# Shaping a minibinder against a peptide release factor domain

The binder covers a largely helical surface, where charged side chains surround a small hydrophobic patch and a loop lies to one side. That surface belongs to a Bacteroidota protein containing a prokaryotic-type class I peptide chain release factor domain.

Target: MDIYQKIREKAFDGEFEFQMSRSSGPGGQNVNKVNSKVALVFNVRGSVVLSEEEKSELLVKLANKLDSEGNIQIQSQEKRSQLQNKEIAIAKFYEMISKAFQKRKIRKASKPSRSAIEKRLKEKKAQSEKKKIRRGGD

The starting binder has 93 residues and three helices: MSLRELVERMSAEALEVALEEIAEHGGSPALLRKLRSQVAILRDFALGQADKAEREGGLSERAARRMRRFIARKFEELIEVIRRQVEQAAREQ

Backbone model:
């Protein structure tokens, strides 16, 4: 089963953990009913649904969305109902995963009109990769 | 895909992602700490794969030791490249 079918079939639903907390927003004192916060936690490394290749891809592409344990955390407090916020967090999870794998499949078909800064950084990356390839030959 | 190939791919892609973050946010000690933490997560995943391969008989004890040294070296090199790029971006600001 490829990743797109796993997403379509909601294959990750059994691996979510949910944490309930109060909103820390500006109105603080009355948040229990209006701003109940739901956090969805997903352990990428521990997933039995993800292949090891899919895990490596997510860890790299979603690095800035991982906690210190390597878990994806998604929060929602958009609704008054905890159930509705749970459903929103789940939808956000699948959107995030879908986007992460969409770039892998599409590949950048058009050459990007990159700024001089991006071009310069790209050249430095290529130099570093050549260096790593030479060292990795042992 | 072999574990060695997986590690090479992860390292190359992680470098690309890190360079994009540096270009977007500029260089700073805070960015460097964040990027080092992200690299540590990837290194730990790769080390876990070597440990798993050894437990399951896919790698001998000697091959697993060589693989762990390779992984450690690869991610140390990645951190060093990232550090230099962060510092250079900070000077150009």
């Amino acid at each position: 089963m490829d990743i797109y079918q796993k997403i379509r079939e909601k294959a990750f639903d059994g691996e979510f953990e949910f944490q309930m907390s109060r909103s820390s927003g500006p109105g603080g004192q009355n948040v229990n009913k209006v701003n109940s916060k739901v956090a969805l936690v997903f352990n990428v490394r521990g997933s039995v649904v993800l292949s090891e290749e899919e895990k490596s891809e997510l860890l790299v592409k979603l690095a800035n969305k991982l906690d210190s344990e390597g878990n994806i955390q998604i929060q929602s407090q958009e609704k008054r109902s905890q159930l509705q916020n749970k459903e929103i967090a789940i939808a956000k999870f699948y959107e995030m995963i879908s986007k992460a794998f969409q770039k892998r499949k599409i590949r950048k078909a058009s050459k990007p009109s990159r700024s001089a800064i991006e071009k310069r950084l790209k050249e430095k990356k290529a130099q570093s990769e050549k260096k790593k390839i030479r060292r990795g030959g042992d | 895909m072999s574990l060695r190939e997986l590690v090479e791919r992860m390292s190359a892609e992680a470098l690309e992602v890190a360079l994009e973050e540096i270009a977007e946010h500029g260089g700073s000690p805070a960015l460097l700490r964040k990027l080092r933490s992200q690299v540590a997560i990837l290194r730990d995943f790769a080390l876990g794969q070597a440990d798993k391969a050894e437990r399951e008989g896919g790698l001998s004890e000697r091959a697993a030791r060589r693989m762990r040294r390779f992984i450690a070296r690869k991610f140390e090199e990645l951190i060093e490249v990232i550090r230099r790029q962060v510092e250079q971006a900070a000077r150009e600001q």

All structures and effects on binding here come from computer modelling, not measurement.

At the start, binder helix 1 lays L6 and M10 against target S56, with M10 also reaching V60 and R9 forming a salt bridge to E53. Helix 2 sets L42 on target L59 and V60, and F45 against R45, K55, S56 and L59. Each trial alters the baseline, the best design so far.

## Helix 2 and its partners

Q: What does I41H+V81S do?

A: Predicted affinity falls sharply. Binder I41 rests on target G70. Histidine keeps that contact, touches E69 and hydrogen-bonds to the D67 backbone, but the binder shifts and its M1 and R9 lose target E53. Position 81 has no steady target contact either way, so serine may instead weaken the binder's own packing.

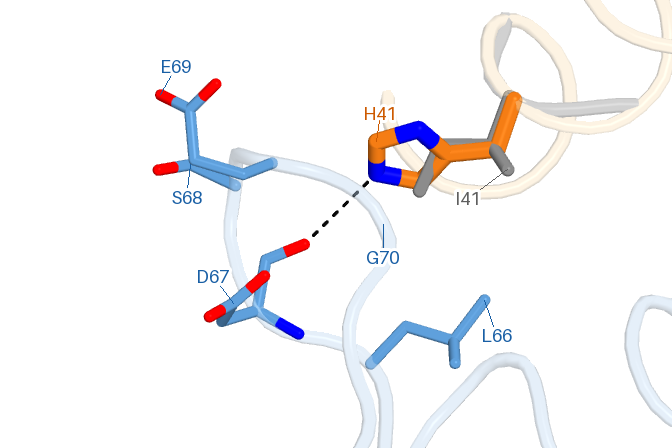
I41H beside target D67, E69 and G70, with the old side chain gray, the new one orange and target residues blue. Throughout, dashed lines are the polar contacts of just the one model drawn; the text follows the consensus of the predictions, so the two can differ.

Q: How does K52Y, further along helix 2, fare?

A: It is predicted to be harmful. Binder K52 only grazes target E52, and tyrosine makes no steady contact. Losing a positive charge near that glutamate may be the cost.

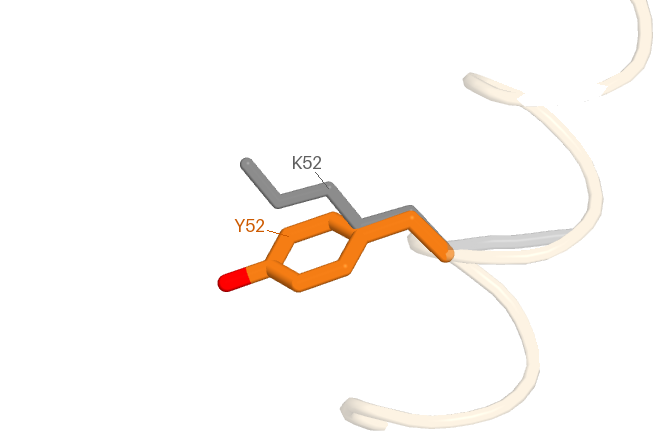
K52Y, with no target residue near enough to draw.

Q: What follows from L42A+Q49E?

A: The pair is predicted to be strongly deleterious, and the model cannot place the binder reliably. Alanine removes most of the side chain covering target L59 and V60, while glutamate puts a negative charge where Q49 hydrogen-bonds to target E52. Either lost packing or repulsion could be responsible.

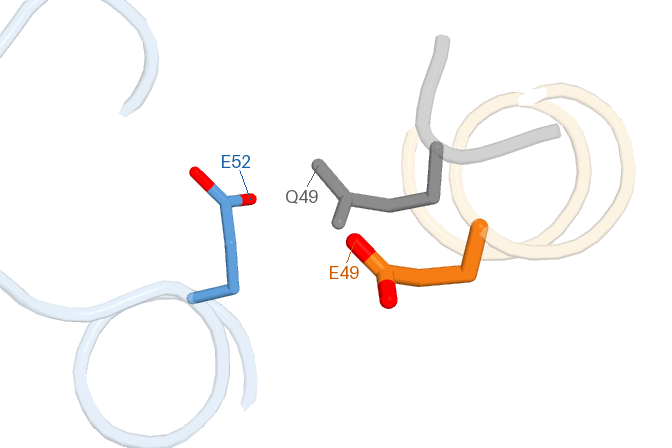
Q49E with target E52.

## Helix 1 and the flanking contacts

Q: What happens with L6I+A12L in helix 1?

A: The pair is predicted to be neutral. Binder I6 touches target S56 more lightly than leucine does, and M1 leaves E53. Meanwhile L12 reaches target R114, I117, E118 and L121, where alanine has no steady partner. The added contacts bring no net gain.

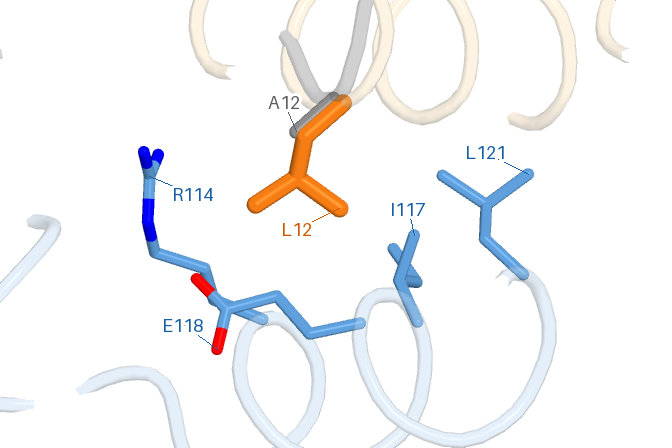
A12L with target R114, I117, E118 and L121.

Q: And L19A+Q85E, in helices 1 and 3?

A: Predicted affinity holds roughly steady. Binder position 19 trades a faint contact with target L121 for packing on I117. E85 forms salt bridges with target R120 and K124, where glutamine only brushes L121 and K124. Even well-matched charges on this flank leave the baseline unbeaten.

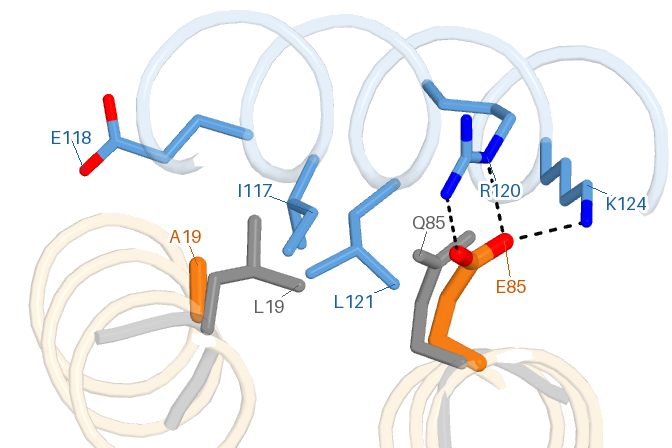
L19A+Q85E with target I117, R120, L121 and K124.

Q: Where does E20G+Q38L lead?

A: It is predicted to destabilize the complex greatly. Binder position 38 lies on target A63 before and after, position 20 has no steady partner, and M1 loses target E53. These contacts explain little. Glycine may loosen helix 1, or leucine may suit the site poorly.

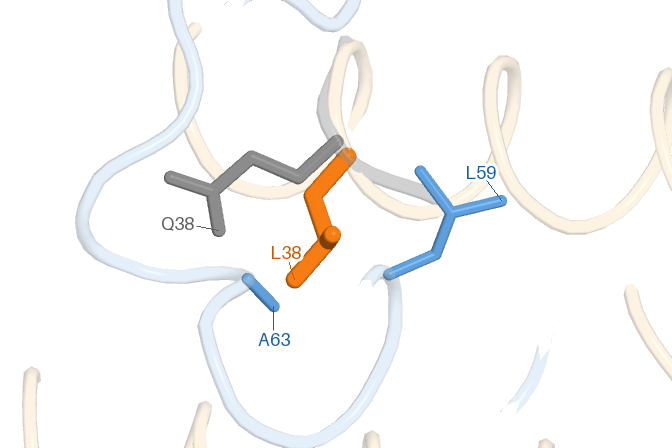
Q38L with target L59 and A63.

Q: What is the effect of A12Q+E13R?

A: Predicted affinity falls. Binder E13 sits near the like-charged target E57, so arginine looks attractive, yet it forms no salt bridge and simply keeps the contact with V60. Q12 finds no steady partner. The contacts leave the decline unexplained.

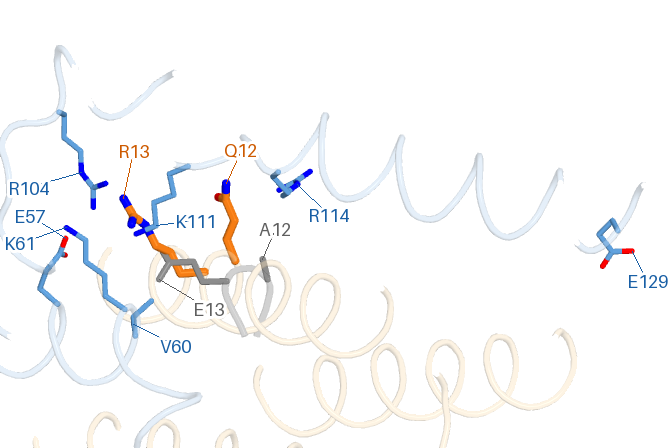
A12Q+E13R with target residues including E57, V60 and K61.

Q: What about M1N+E16D?

A: These changes are predicted to be harmless. Asparagine gives up binder M1's contact with target E53, and D16 skims target R114, where E16 has no steady contact. The terminal methionine seems dispensable.

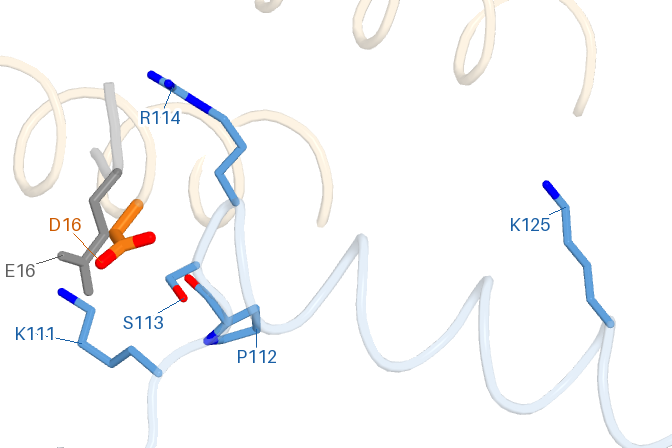
E16D with target residues including K111 and R114.

Q: How does the binder respond to L6V+E77S?

A: The pair is predicted to be neutral. Like isoleucine earlier, valine at binder position 6 loosens the contact with target S56, suggesting some freedom in size here. Position 77, in helix 3, has no lasting target contact in either form.

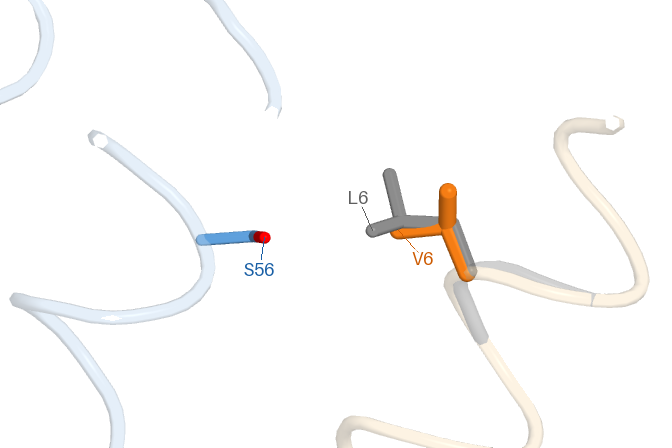
L6V with target S56.

## In and around the hydrophobic patch

Q: What comes of S11A+A14G in helix 1?

A: Predicted affinity rises, and this design becomes the baseline. Binder position 11 has no steady target contact, and position 14 only grazes V60 before and after. The binder shifts, perhaps because a smaller side chain lets the helix settle differently, but the contacts single out neither change.

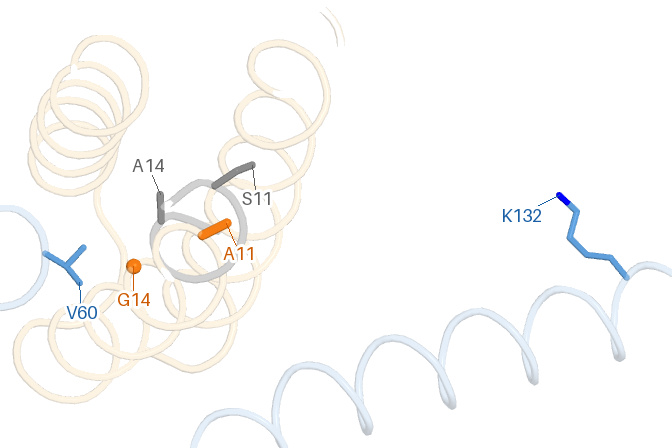
S11A+A14G with target V60 and K132.

Q: What does L42M do in helix 2?

A: It is predicted to stabilize the complex and is carried forward. Binder L42 touches target L59 and V60, whereas methionine packs only on V60. Its flexible, unbranched chain may fit the patch better while keeping the hydrophobic bulk that alanine lacks.

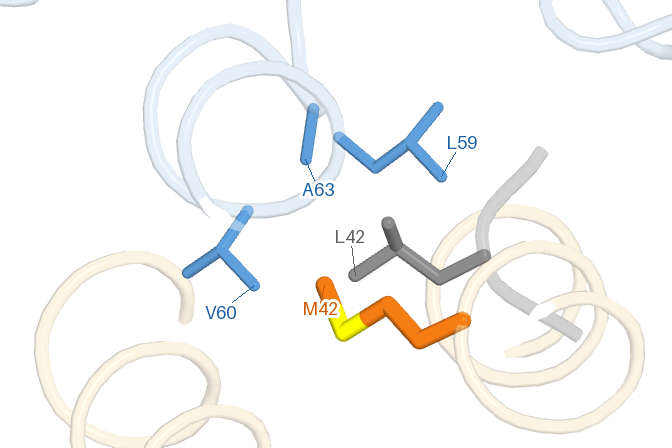
L42M with target L59, V60 and A63.

Q: How does M1R+E20A turn out?

A: Predicted affinity stays about level. Binder R1 replaces methionine's packing on target E53 with a salt bridge, and A20, like E20, has no steady partner. The glutamate appears unnecessary, which suggests that its loss alone does not explain the E20G+Q38L result.

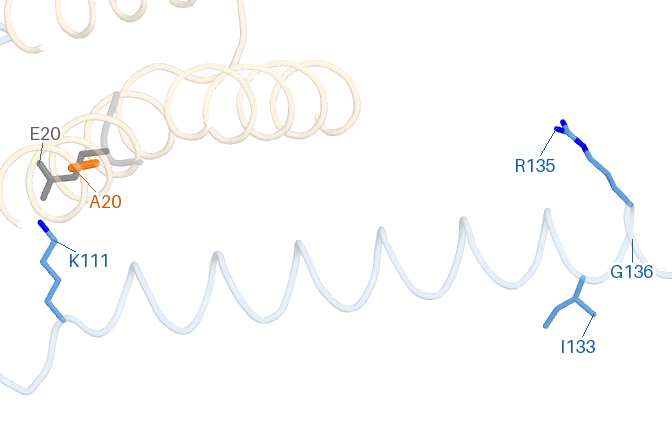
E20A with target K111, I133, R135 and G136.

Q: What happens with L15I+V17I?

A: The pair is predicted to be deleterious. In this baseline, binder V17 rests on target V60. Isoleucine does too, but the binder moves and its E21 loses target N64. Position 15 has no steady contact either way. Extra bulk at 17 may disturb the fit, though I15 could contribute.

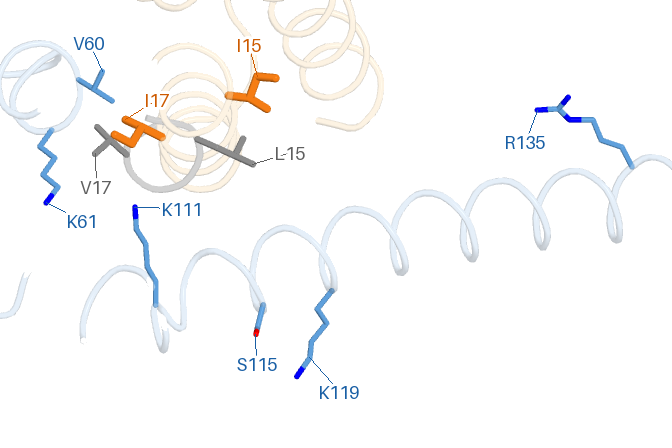
L15I+V17I with target residues including V60 and K61.

Q: And G58R, in a binder loop?

A: It is predicted to be neutral. Neither glycine nor arginine makes steady contact with the target, so the added charge has no evident partner.

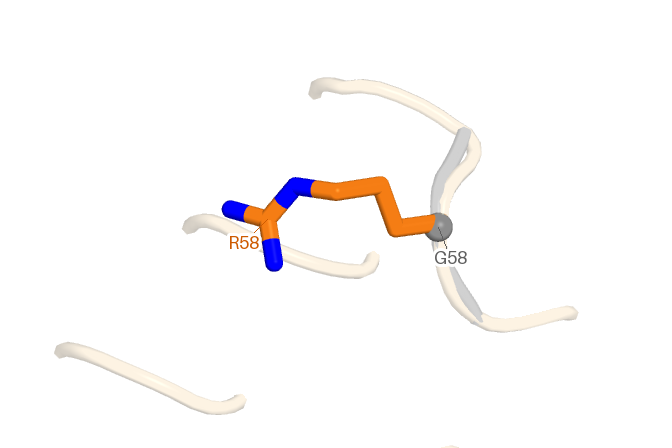
G58R, with no target residue within drawing range.

Q: What does V17S bring?

A: Predicted affinity falls. Serine scarcely reaches target V60, and binder E21 again loses N64, although binder D44 gains a backbone hydrogen bond with target R45. Together with the isoleucine trial, this suggests that position 17 suits a hydrophobic side chain of valine's size.

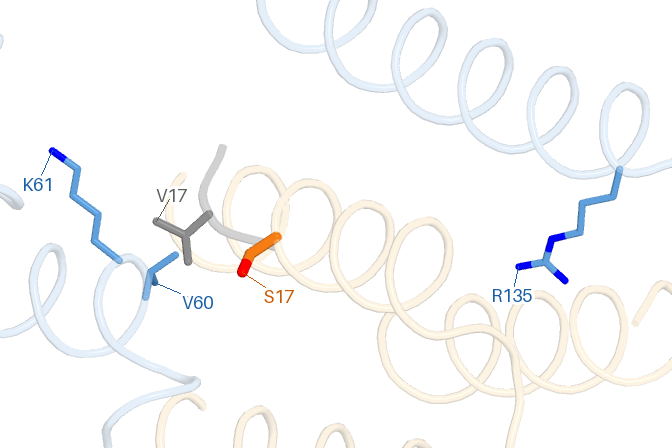
V17S with target V60, K61 and R135.

## The sides and rim of the site

Q: What is the result of E21Q+Q49V?

A: The pair is predicted to be beneficial and joins the baseline. Binder Q21 keeps the contact with target N64 while shedding a charge. V49 gives up glutamine's hydrogen bond and only brushes target E52, which binder F45 now packs against. That extra aromatic contact may help, but neither change is tested alone.

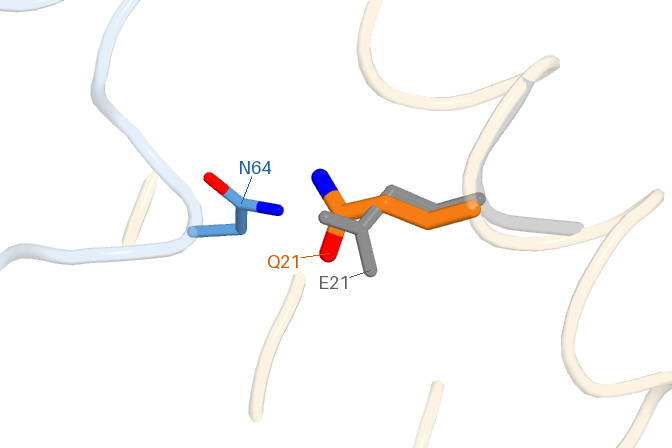
E21Q with target N64.

Q: What does K34R+F45R do?

A: It is predicted to destabilize the complex, and the binder adopts a different pose. Binder F45 contacts target R45, E52, K55, S56 and L59, and its arginine replacement holds none of them. Position 34 also loses a faint contact with target N64. Losing the ring is the likelier cause, particularly with a positive charge arriving near target R45 and K55.

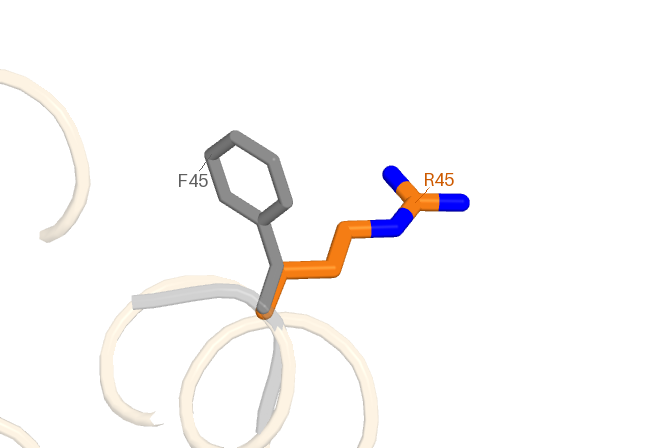
F45R, with no target residue close enough to show.

Q: How does E80G+R84H fare in helix 3?

A: Predicted affinity is essentially unchanged. Binder R84 lies near the like-charged target K124, and histidine packs on that lysine instead. Position 80 has no steady partner either way. Easing this apparent repulsion brings no net benefit.

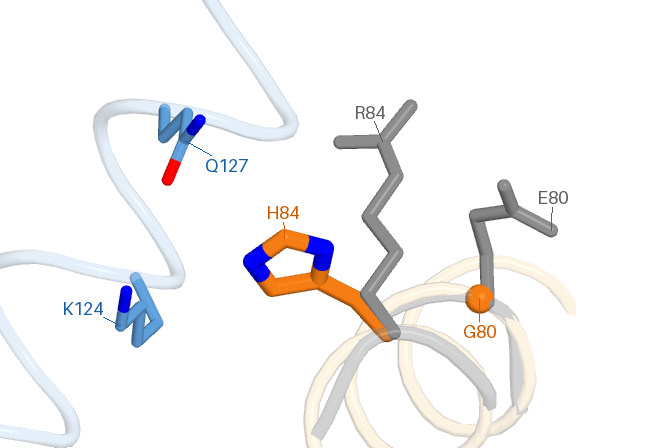
E80G+R84H with target K124 and Q127.

Q: What about E8R+D44E?

A: The changes are predicted to be harmless. Binder position 8 has no steady target contact with either charge. E44 makes a backbone hydrogen bond with target R45, which D44 only grazes, but the baseline stands.

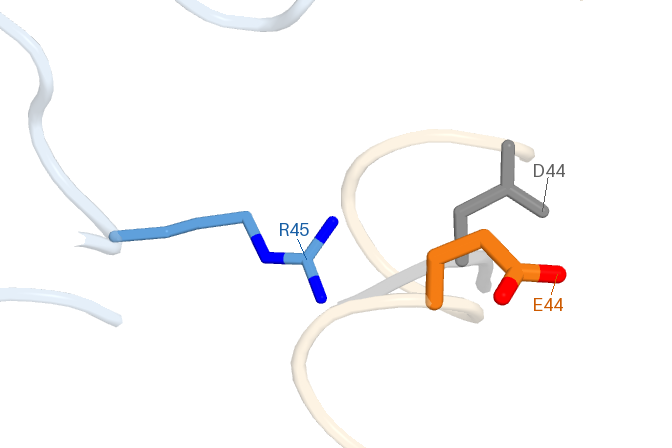
D44E with target R45.

## The interface as a whole

The best design carries S11A+A14G+E21Q+L42M+Q49V: MSLRELVERMAAEGLEVALEQIAEHGGSPALLRKLRSQVAIMRDFALGVADKAEREGGLSERAARRMRRFIARKFEELIEVIRRQVEQAAREQ

Its predicted affinity is far above that of the start, and its interface is modelled with confidence.

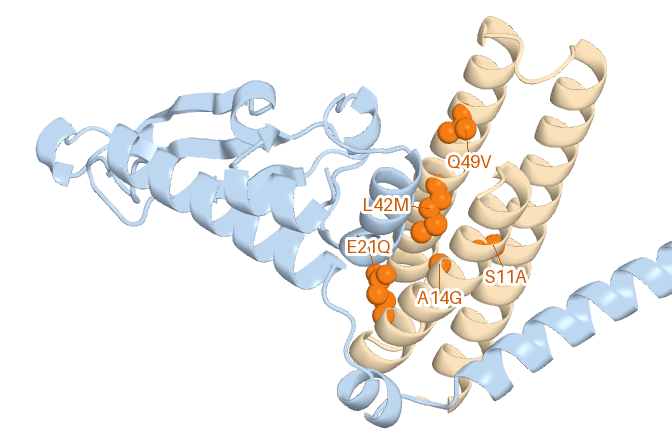
The final complex, with the target pale blue, the binder pale orange and side chains that differ from the start as orange spheres.

The predictions favor hydrophobic cover for target V60, supplied by binder M10, V17 and M42. Methionine does better than leucine at 42, and valine looks the right size at 17. They also favor keeping the aromatic F45 across target R45, E52, K55, S56 and L59. Small residues at binder 11 and 14 help as a pair, as do uncharged Q21 and V49.

Around this center, binder R9 pairs with target E53 and E57, Q38 rests on A63, and I41 on G70. R9 is never varied, and the other two only in paired changes that lower predicted affinity, so keeping them is the cautious choice. Binder positions 1 and 6 tolerate the replacements tried, and added contacts with the target's R114 to K124 stretch bring no net predicted gain.

The predictions argue against serine at binder 17 and tyrosine at 52. With less certainty, because the changes come in pairs, they also disfavor stripping bulk from 42, placing an acid at 49 beside target E52, and replacing F45 with a positive charge.